Substitutions in a minibinder against a GIY-YIG domain-containing protein

The surface this binder covers is the edge of a beta sheet in a GIY-YIG domain-containing protein, together with a largely hydrophobic patch formed by that sheet and a neighboring helix. The binder, an 86-residue miniprotein, lays its third strand along the sheet edge and covers the patch with its first helix and the following loop. All structures and binding changes described here are computed predictions, not measurements.

Target sequence: MAVKFYYVYILFSLKDRKLYIGYTENLAARLNEHCHGKVRATKTRLPLILIHYEAFTDKKDAKSREKFLKSGFGRSQLKKALQHKLRSLKYGFL

Starting binder: SEEEIDEFVNMFFQENDQEGISKFIAIIDHKDENGKDREVKFEQVLENGTMKEAKEKFREKLEELVDSGKVALENLEQVLLTFEYN

A model of the two together, with the target as the first chain:
Amino acid sequence: MAVKFYYVYILFSLKDRKLYIGYTENLAARLNEHCHGKVRATKTRLPLILIHYEAFTDKKDAKSREKFLKSGFGRSQLKKALQHKLRSLKYGFL
Amino acid sequence: SEEEIDEFVNMFFQENDQEGISKFIAIIDHKDENGKDREVKFEQVLENGTMKEAKEKFREKLEELVDSGKVALENLEQVLLTFEYN
């Protein structure tokens, strides 16, 4: 079976204790780029941990999800959905 | 089949260097035989697990769901994973 996935992922920065939301079609390769400082948006925010991802079989659904989560409303909903997890990670506490 | 399950899990559950995982929560969205949206949710406690161990536990659960007929791999729409760390 040749199933293709489209990923929306959420990293937590242990340095600034805030989130990064990304999209990729190859999650393992993209996470490797993040951890080696090859991504401009996150290279100054290392170390990062993967706290959540969503794998979609439809690219349009994944792109719509990414757009929503990057919006002000989407980020708020995400914080509510992960509120206990973010509290345990001391989200925003620096 | 077991081979199909393994291939699916390898594509979805991408291994990385994360360690210290205490638990993961998985939500599987799928279509039933009538095309209606269904959800299966489960969690797995890992004391101080690696991503590799989490992947194996996910594989075991997915195999159970497929073998019981509760989920058909071709009807999967989305899988969500959330990780908790020590």
């Amino acid at each position: 079976m040749a199933v293709k996935f489209y990923y929306v992922y959420i990293l937590f920065s242990l340095k600034d204790r805030k989130l990064y939301i990304g999209y990729t079609e190859n999650l393992a390769a993209r996470l490797n780029e993040h951890c080696h400082g090859k991504v401009r948006a996150t290279k100054t925010r290392l170390p990062l941990i993967l706290i959540h991802y969503e794998a979609f079989t439809d690219k349009k659904d994944a792109k719509s999800r990414e757009k929503f989560l990057k919006s002000g409303f989407g980020r708020s909903q995400l914080k509510k959905a992960l509120q206990h997890k973010l509290r345990s990670l001391k989200y925003g506490f620096l | 089949s077991e081979e199909e399950i393994d291939e699916f899990v390898n594509m979805f559950f991408q291994e990385n260097d994360q360690e210290g995982i205490s638990k993961f929560i998985a939500i599987i969205d799928h279509k039933d035989e009538n095309g209606k949206d269904r959800e299966v949710k489960f969690e797995q406690v890992l004391e101080n697990g690696t991503m590799k161990e989490a992947k194996e536990k996910f594989r075991e659960k997915l195999e159970e769901l497929v073998d019981s007929g509760k989920v058909a791999l071709e009807n999967l729409e989305q899988v969500l994973l959330t990780f908790e760390y020590n």

At the start, binder residues E77, V79, L81 and F83 pair backbone to backbone with target T57, A55, Y53 and I51, respectively. Between them, binder Q78, L80 and T82 meet target F56, E54 and H52. On the binder's helix, F8, M11 and F12 gather around target F5. Each mutant is built on and compared with the reference, meaning the best design so far, which is initially the starting binder.

Q14G with E84S in the binder is predicted to weaken binding to the target. Binder Q14 rests against target L27 and A28 and hydrogen bonds to the latter's backbone, while binder E84 only grazes target K85. The mutant cannot be placed reliably on the target. Losing the glutamine side chain is a plausible cause, though the two substitutions cannot be separated.

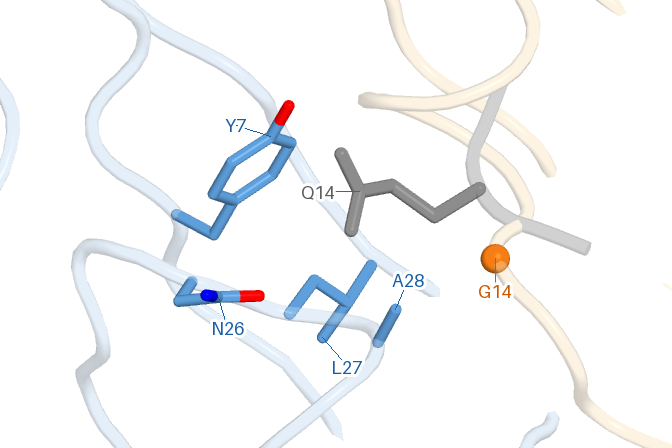
Q14G, with the old side chain in gray, the new residue in orange and target Y7, N26, L27 and A28 in blue. Each close-up shows one of several predicted models, with close polar atoms joined by dashes; a bond that most other predictions lack is treated as absent in the text.

Following Q14N and Q78M, the binder is expected to bind more weakly. Asparagine keeps the amide but may be too short to reach the backbone of target A28, and methionine replaces a polar side chain lying on target F56. No dependable model of the complex emerges to show which matters.

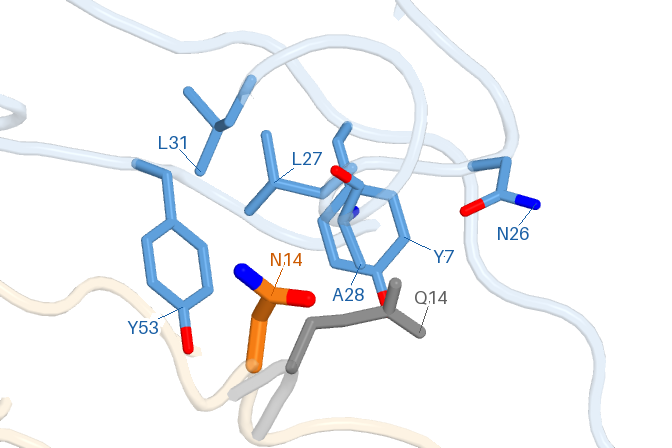
Q14N near target Y7, L27, A28 and L31.

If you make T82A and F83I, predicted binding goes down. Binder T82 hydrogen bonds to target H52, and binder F83 leans on target Y53. The pair removes both a hydroxyl and an aromatic ring, and with the mutant's position uncertain, either loss could be responsible.

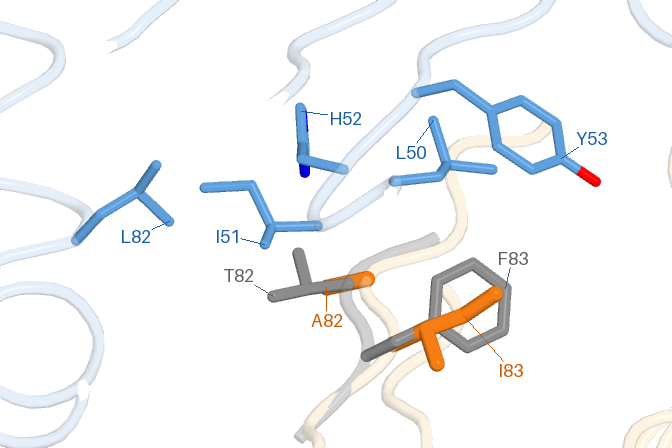
T82A and F83I laid onto the reference pose, beside target I51, H52 and Y53.

Q14V together with F83W weakens binding in the prediction. Valine cannot reproduce the glutamine's hydrogen bond to target A28, and tryptophan needs more room than phenylalanine beside target Y53. These are inferences from chemistry, since the mutant finds no convincing bound arrangement.

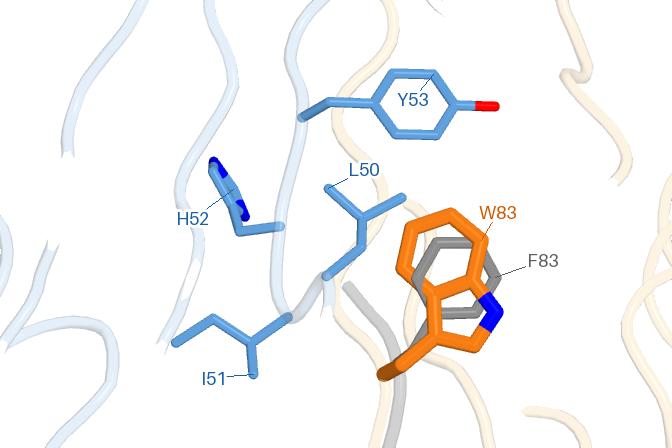
F83W beside target L50, I51, H52 and Y53.

Following M11A and F83Q, modelled binding is weaker, and the starting binder remains the reference. Alanine shortens a side chain that covers target V3 and F5, while glutamine puts a polar amide where a ring meets target Y53. Either could cost hydrophobic contact, but the complex is too uncertain to tell.

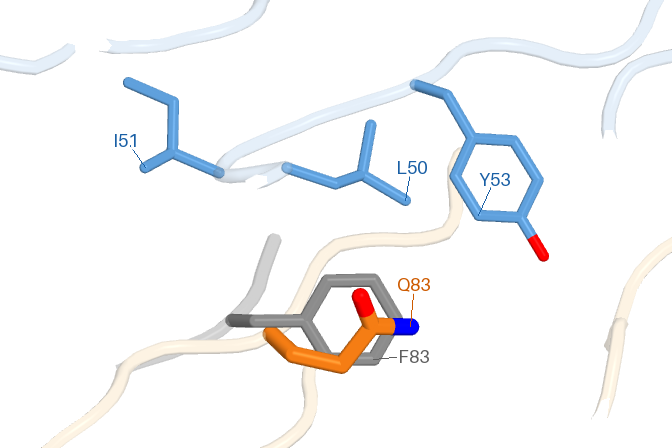
F83Q superimposed on the reference pose, with target L50, I51 and Y53.

If you make Q78R, predicted binding goes up sharply. Arginine still lies against target F56, as glutamine does, and adds a salt bridge to target E54. Binder F8 also picks up contact with target M1. The new positive charge sits close to target R65, but the pairing with the glutamate apparently outweighs any repulsion. This mutant becomes the reference.

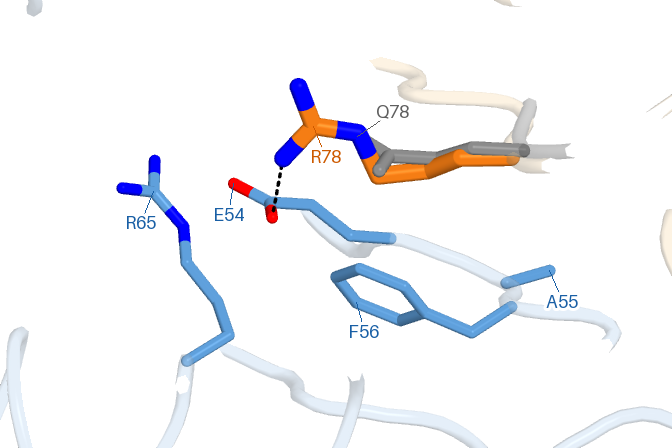
Q78R among target E54, F56 and R65.

F12W in the binder's helix is predicted to weaken binding. In the reference, the phenylalanine contacts both target F5 and A55. Tryptophan keeps the first contact and shows a backbone hydrogen bond to target Y53, but loses target A55. The larger ring probably fits this part of the sheet less well, and phenylalanine stays.

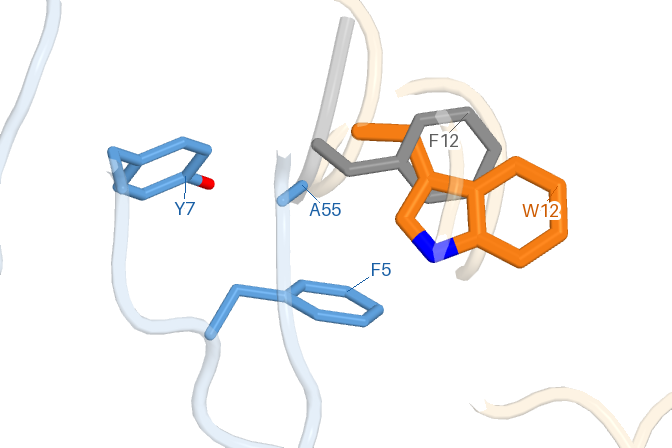
F12W next to target F5, Y7 and A55.

Following T82M, the binder is expected to bind far more weakly, and it has no reliable placement on the target. Methionine lacks the hydroxyl that threonine offers to target H52, as well as the beta branching that favors a strand. As a lone substitution, it suggests that this small polar residue matters a good deal.

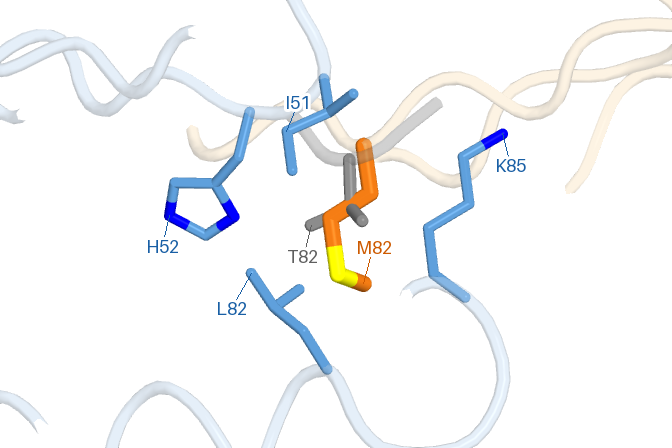
T82M near target H52, L82 and K85.

If you make F83P, computed binding goes down. Proline touches target I51 but loses both the backbone pairing with it and the packing on target Y53. Proline has no backbone NH to donate and tends to distort strands, which may explain why the neighbors suffer too: binder L81 loses its backbone hydrogen bond to target H52, and binder Y85 comes off target I49.

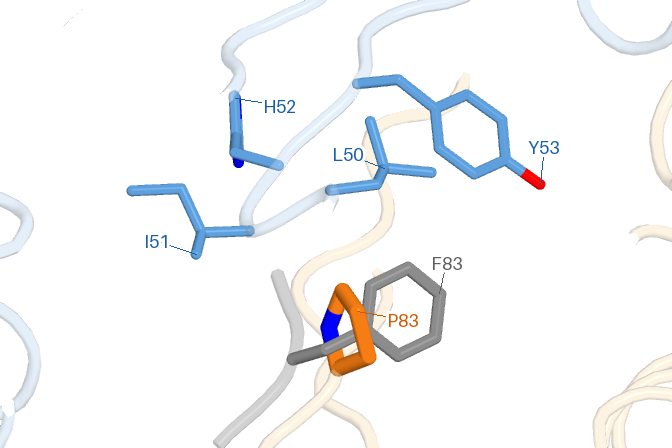
F83P alongside target L50, I51 and Y53.

L76I with L80T in the binder is predicted to strengthen binding. Binder L76 has a backbone hydrogen bond to target T57, which isoleucine only brushes. Binder L80 covers target H52 and E54, whereas threonine contacts just the glutamate, and the backbone bond from binder L81 to target H52 disappears. These contacts do not explain the gain, although threonine's preference for strands may contribute. Both substitutions enter the reference.

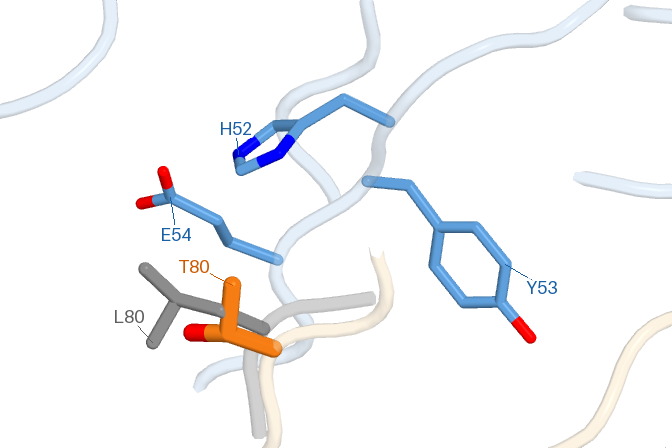
L80T opposite target H52, Y53 and E54.

Following T82K, the binder is modelled as binding much more weakly. In this reference, threonine hydrogen bonds to target H52 and touches target K85, while lysine merely rests on the histidine. The salt bridge from binder E84 to target K85 also goes, as does a backbone hydrogen bond from binder Q14 to target Y53. A long, positive side chain may unsettle the target's nearby lysine.

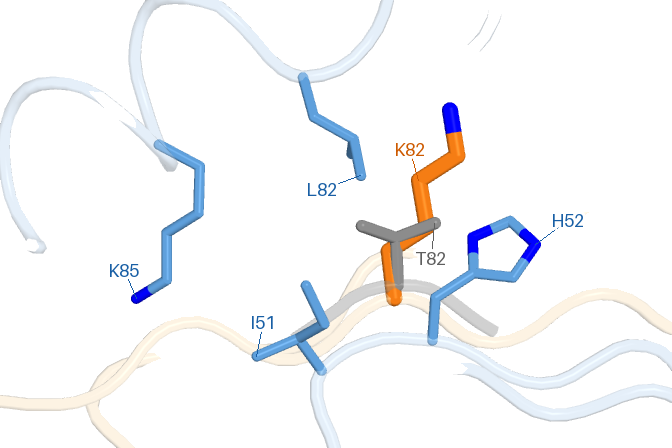
T82K with target H52, L82 and K85.

If you make T82R and N86L, predicted binding falls. Arginine keeps a hydrogen bond to target H52 and reaches target L82, yet binder E84 again loses its salt bridge. At the binder's end, leucine gives up a faint contact with target F93. The effects are mixed together, but a bond to the histidine does not by itself seem to guarantee a good fit.

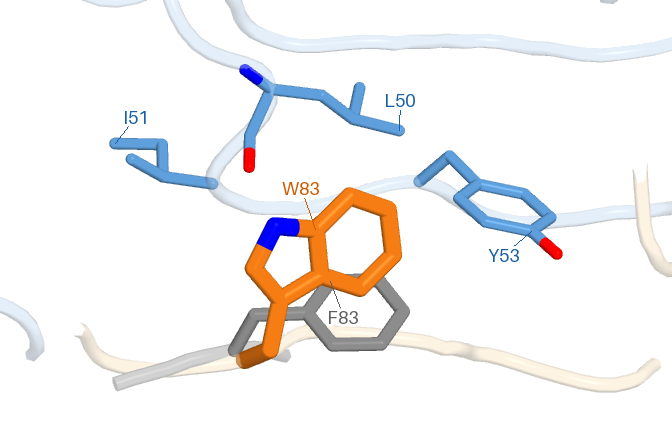
T82R among target H52, A81, L82 and K85.

The binder substitutions T80Y and F83W greatly weaken predicted binding. They put bulky rings on both faces of the pairing strand, where the reference meets target E54 and Y53. Crowding is a reasonable guess, but there is no trustworthy bound structure to check it against.

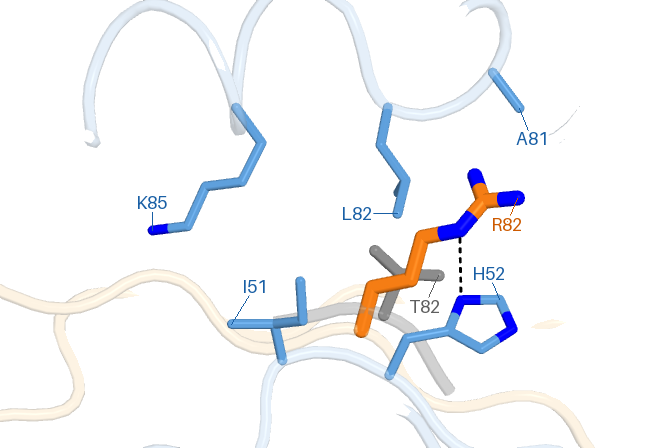
F83W laid onto the reference pose.

Wait, I have swapped two trials, so here is the document again in the listed order.

Substitutions in a minibinder against a GIY-YIG domain-containing protein

The paragraphs above stand as written through T82K. The T80Y and F83W mutant comes next and the T82R and N86L mutant after it, and both are compared with the same reference, which neither replaces.

Following T80Y alone, the binder is expected to bind far more weakly. Tyrosine covers target H52 as well as E54, and the binder gains backbone hydrogen bonds to target H52 and K85. However, the salt bridges from binder R78 to target E54 and from binder E84 to target K85 are lost. The added packing appears a poor trade for those charge pairs.

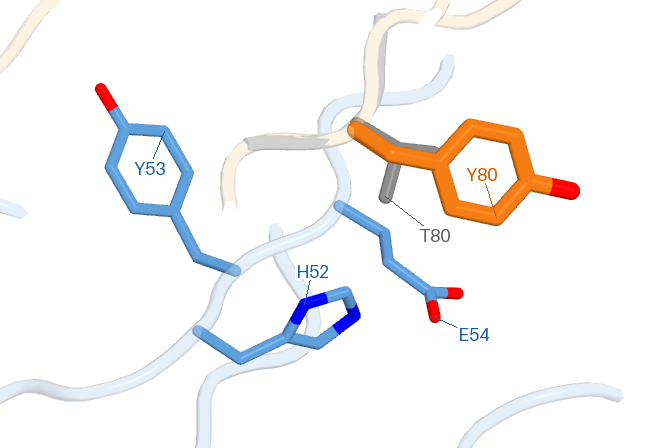
T80Y opposite target H52, Y53 and E54.

If you make R38K and E84A, computed binding goes down. Binder position 38 makes no lasting target contact with either side chain, while alanine at 84 loses both the packing and the salt bridge with target K85. That is the likelier cause, although R38K could affect the binder's own fold.

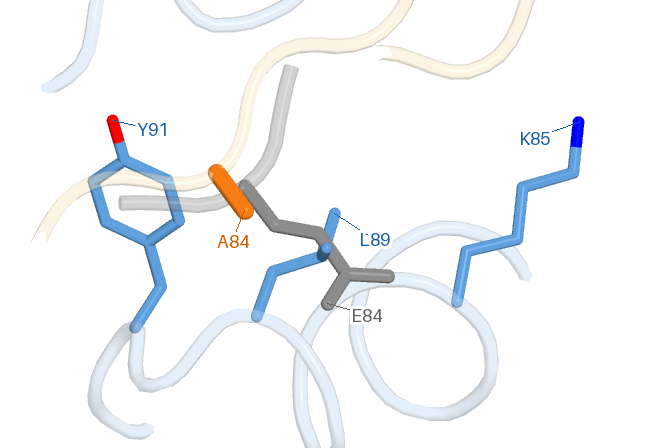
E84A near target K85, L89 and Y91.

M11A with F83M in the binder is predicted to strengthen binding. Alanine still touches target V3 and F5 and keeps the backbone hydrogen bond to target Y7. Methionine at 83 preserves the strand pairing and the contact with target Y53, and adds packing on target L50 and I51 and a backbone bond to target K85. Its flexible chain may follow this surface better than a rigid ring, though neither substitution is tested alone. Both are carried forward.

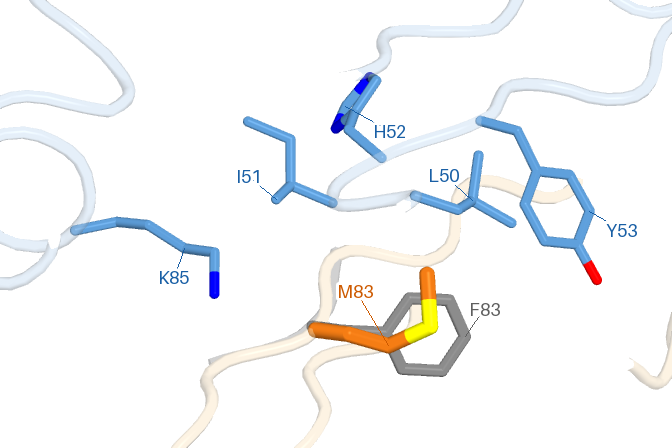
F83M among target L50, I51, Y53 and K85.

Following N16I, the binder is expected to bind more strongly. The asparagine in this loop hardly reaches target L31 and L50, whereas isoleucine nestles among target L27, A28, L31, L50 and Y53. Filling this hydrophobic hollow between helix and sheet probably accounts for the gain. Binder Q14 exchanges its backbone bond to target Y53 for a hydrogen bond to the backbone of target L27, binder Y85 gains packing on target L50, and binder Q18 leaves target I49. This mutant becomes the reference.

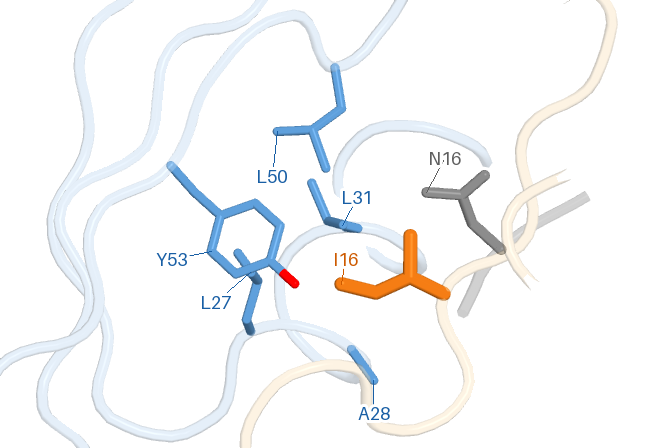
N16I surrounded by target L27, A28, L31, L50 and Y53.

If you make F13W and Q14F, predicted binding drops steeply. Binder position 13 only skims target Y53 with either ring. Phenylalanine at 14 gives up the glutamine's hydrogen bonds to target Y7 and the backbone of target L27 and A28. It sits on target L27, A28, L31 and Y53, while binder I16 loses target L27 and Y53, suggesting that the two side chains compete for one hollow.

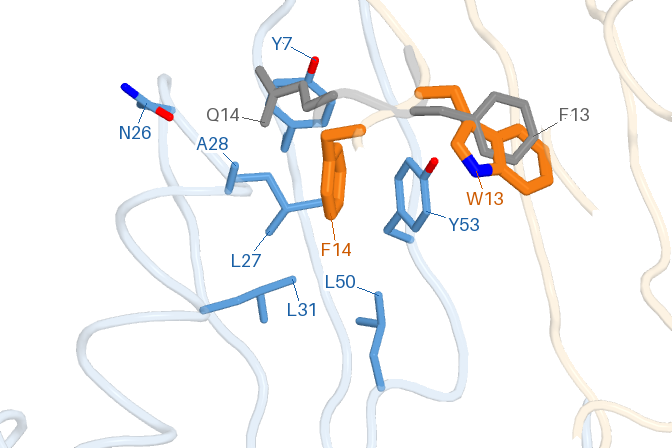
F13W and Q14F near target Y7, L27, A28, L31 and Y53.

V79A with L81D in the binder greatly weakens modelled binding, leaving no credible bound arrangement. Binder V79 and L81 pair with the backbone of target A55 and Y53, and the leucine also lies against that tyrosine. Both replacements favor strands less, and aspartate brings charge to a hydrophobic contact, so either may undermine the pairing. Neither is kept.

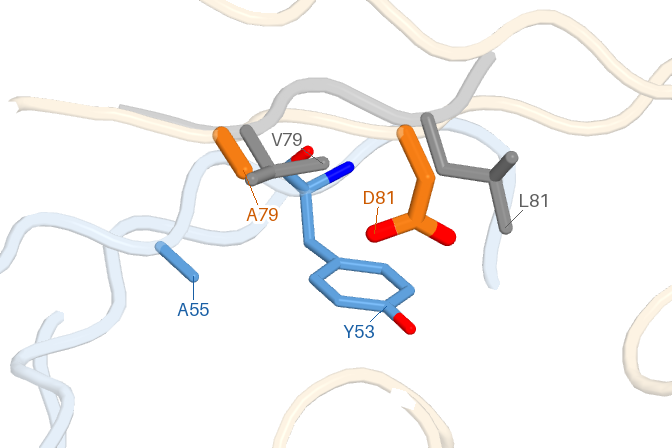
V79A and L81D laid onto the reference pose, opposite target Y53 and A55.

The best design overall is the N16I mutant, which also carries M11A, L76I, Q78R, L80T and F83M. It is predicted to bind far more strongly than the start, with a confidently modelled interface.

Final binder: SEEEIDEFVNAFFQEIDQEGISKFIAIIDHKDENGKDREVKFEQVLENGTMKEAKEKFREKLEELVDSGKVALENIERVTLTMEYN

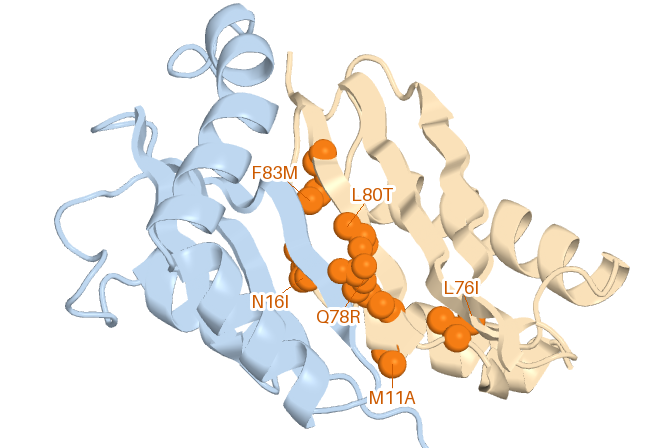
The final complex, with the target in pale blue, the binder in pale orange and side chains that differ from the start as orange spheres.

The predictions favor a binder whose strand pairs with target I51 through T57, using binder positions 77, 79, 81 and 83. On one face, they favor hydrophobic side chains: valine at 79, leucine at 81 and methionine at 83, the last adopted together with alanine at 11. On the other, they favor arginine at 78 for target E54, glutamate at 84 for target K85, threonine at 82 for target H52, and a compact residue at 80. Away from the strand, the preferred binder has phenylalanines at 8 and 12 on the target's sheet, a hydrogen-bonding glutamine at 14 and isoleucine at 16 in the hydrophobic hollow.

Single substitutions in the binder argue against proline at 83, tyrosine at 80, long side chains at 82 and tryptophan at 12. Paired substitutions argue, less directly, against replacing binder Q14 or E84, placing tryptophan at 83 or putting a negative charge at 81.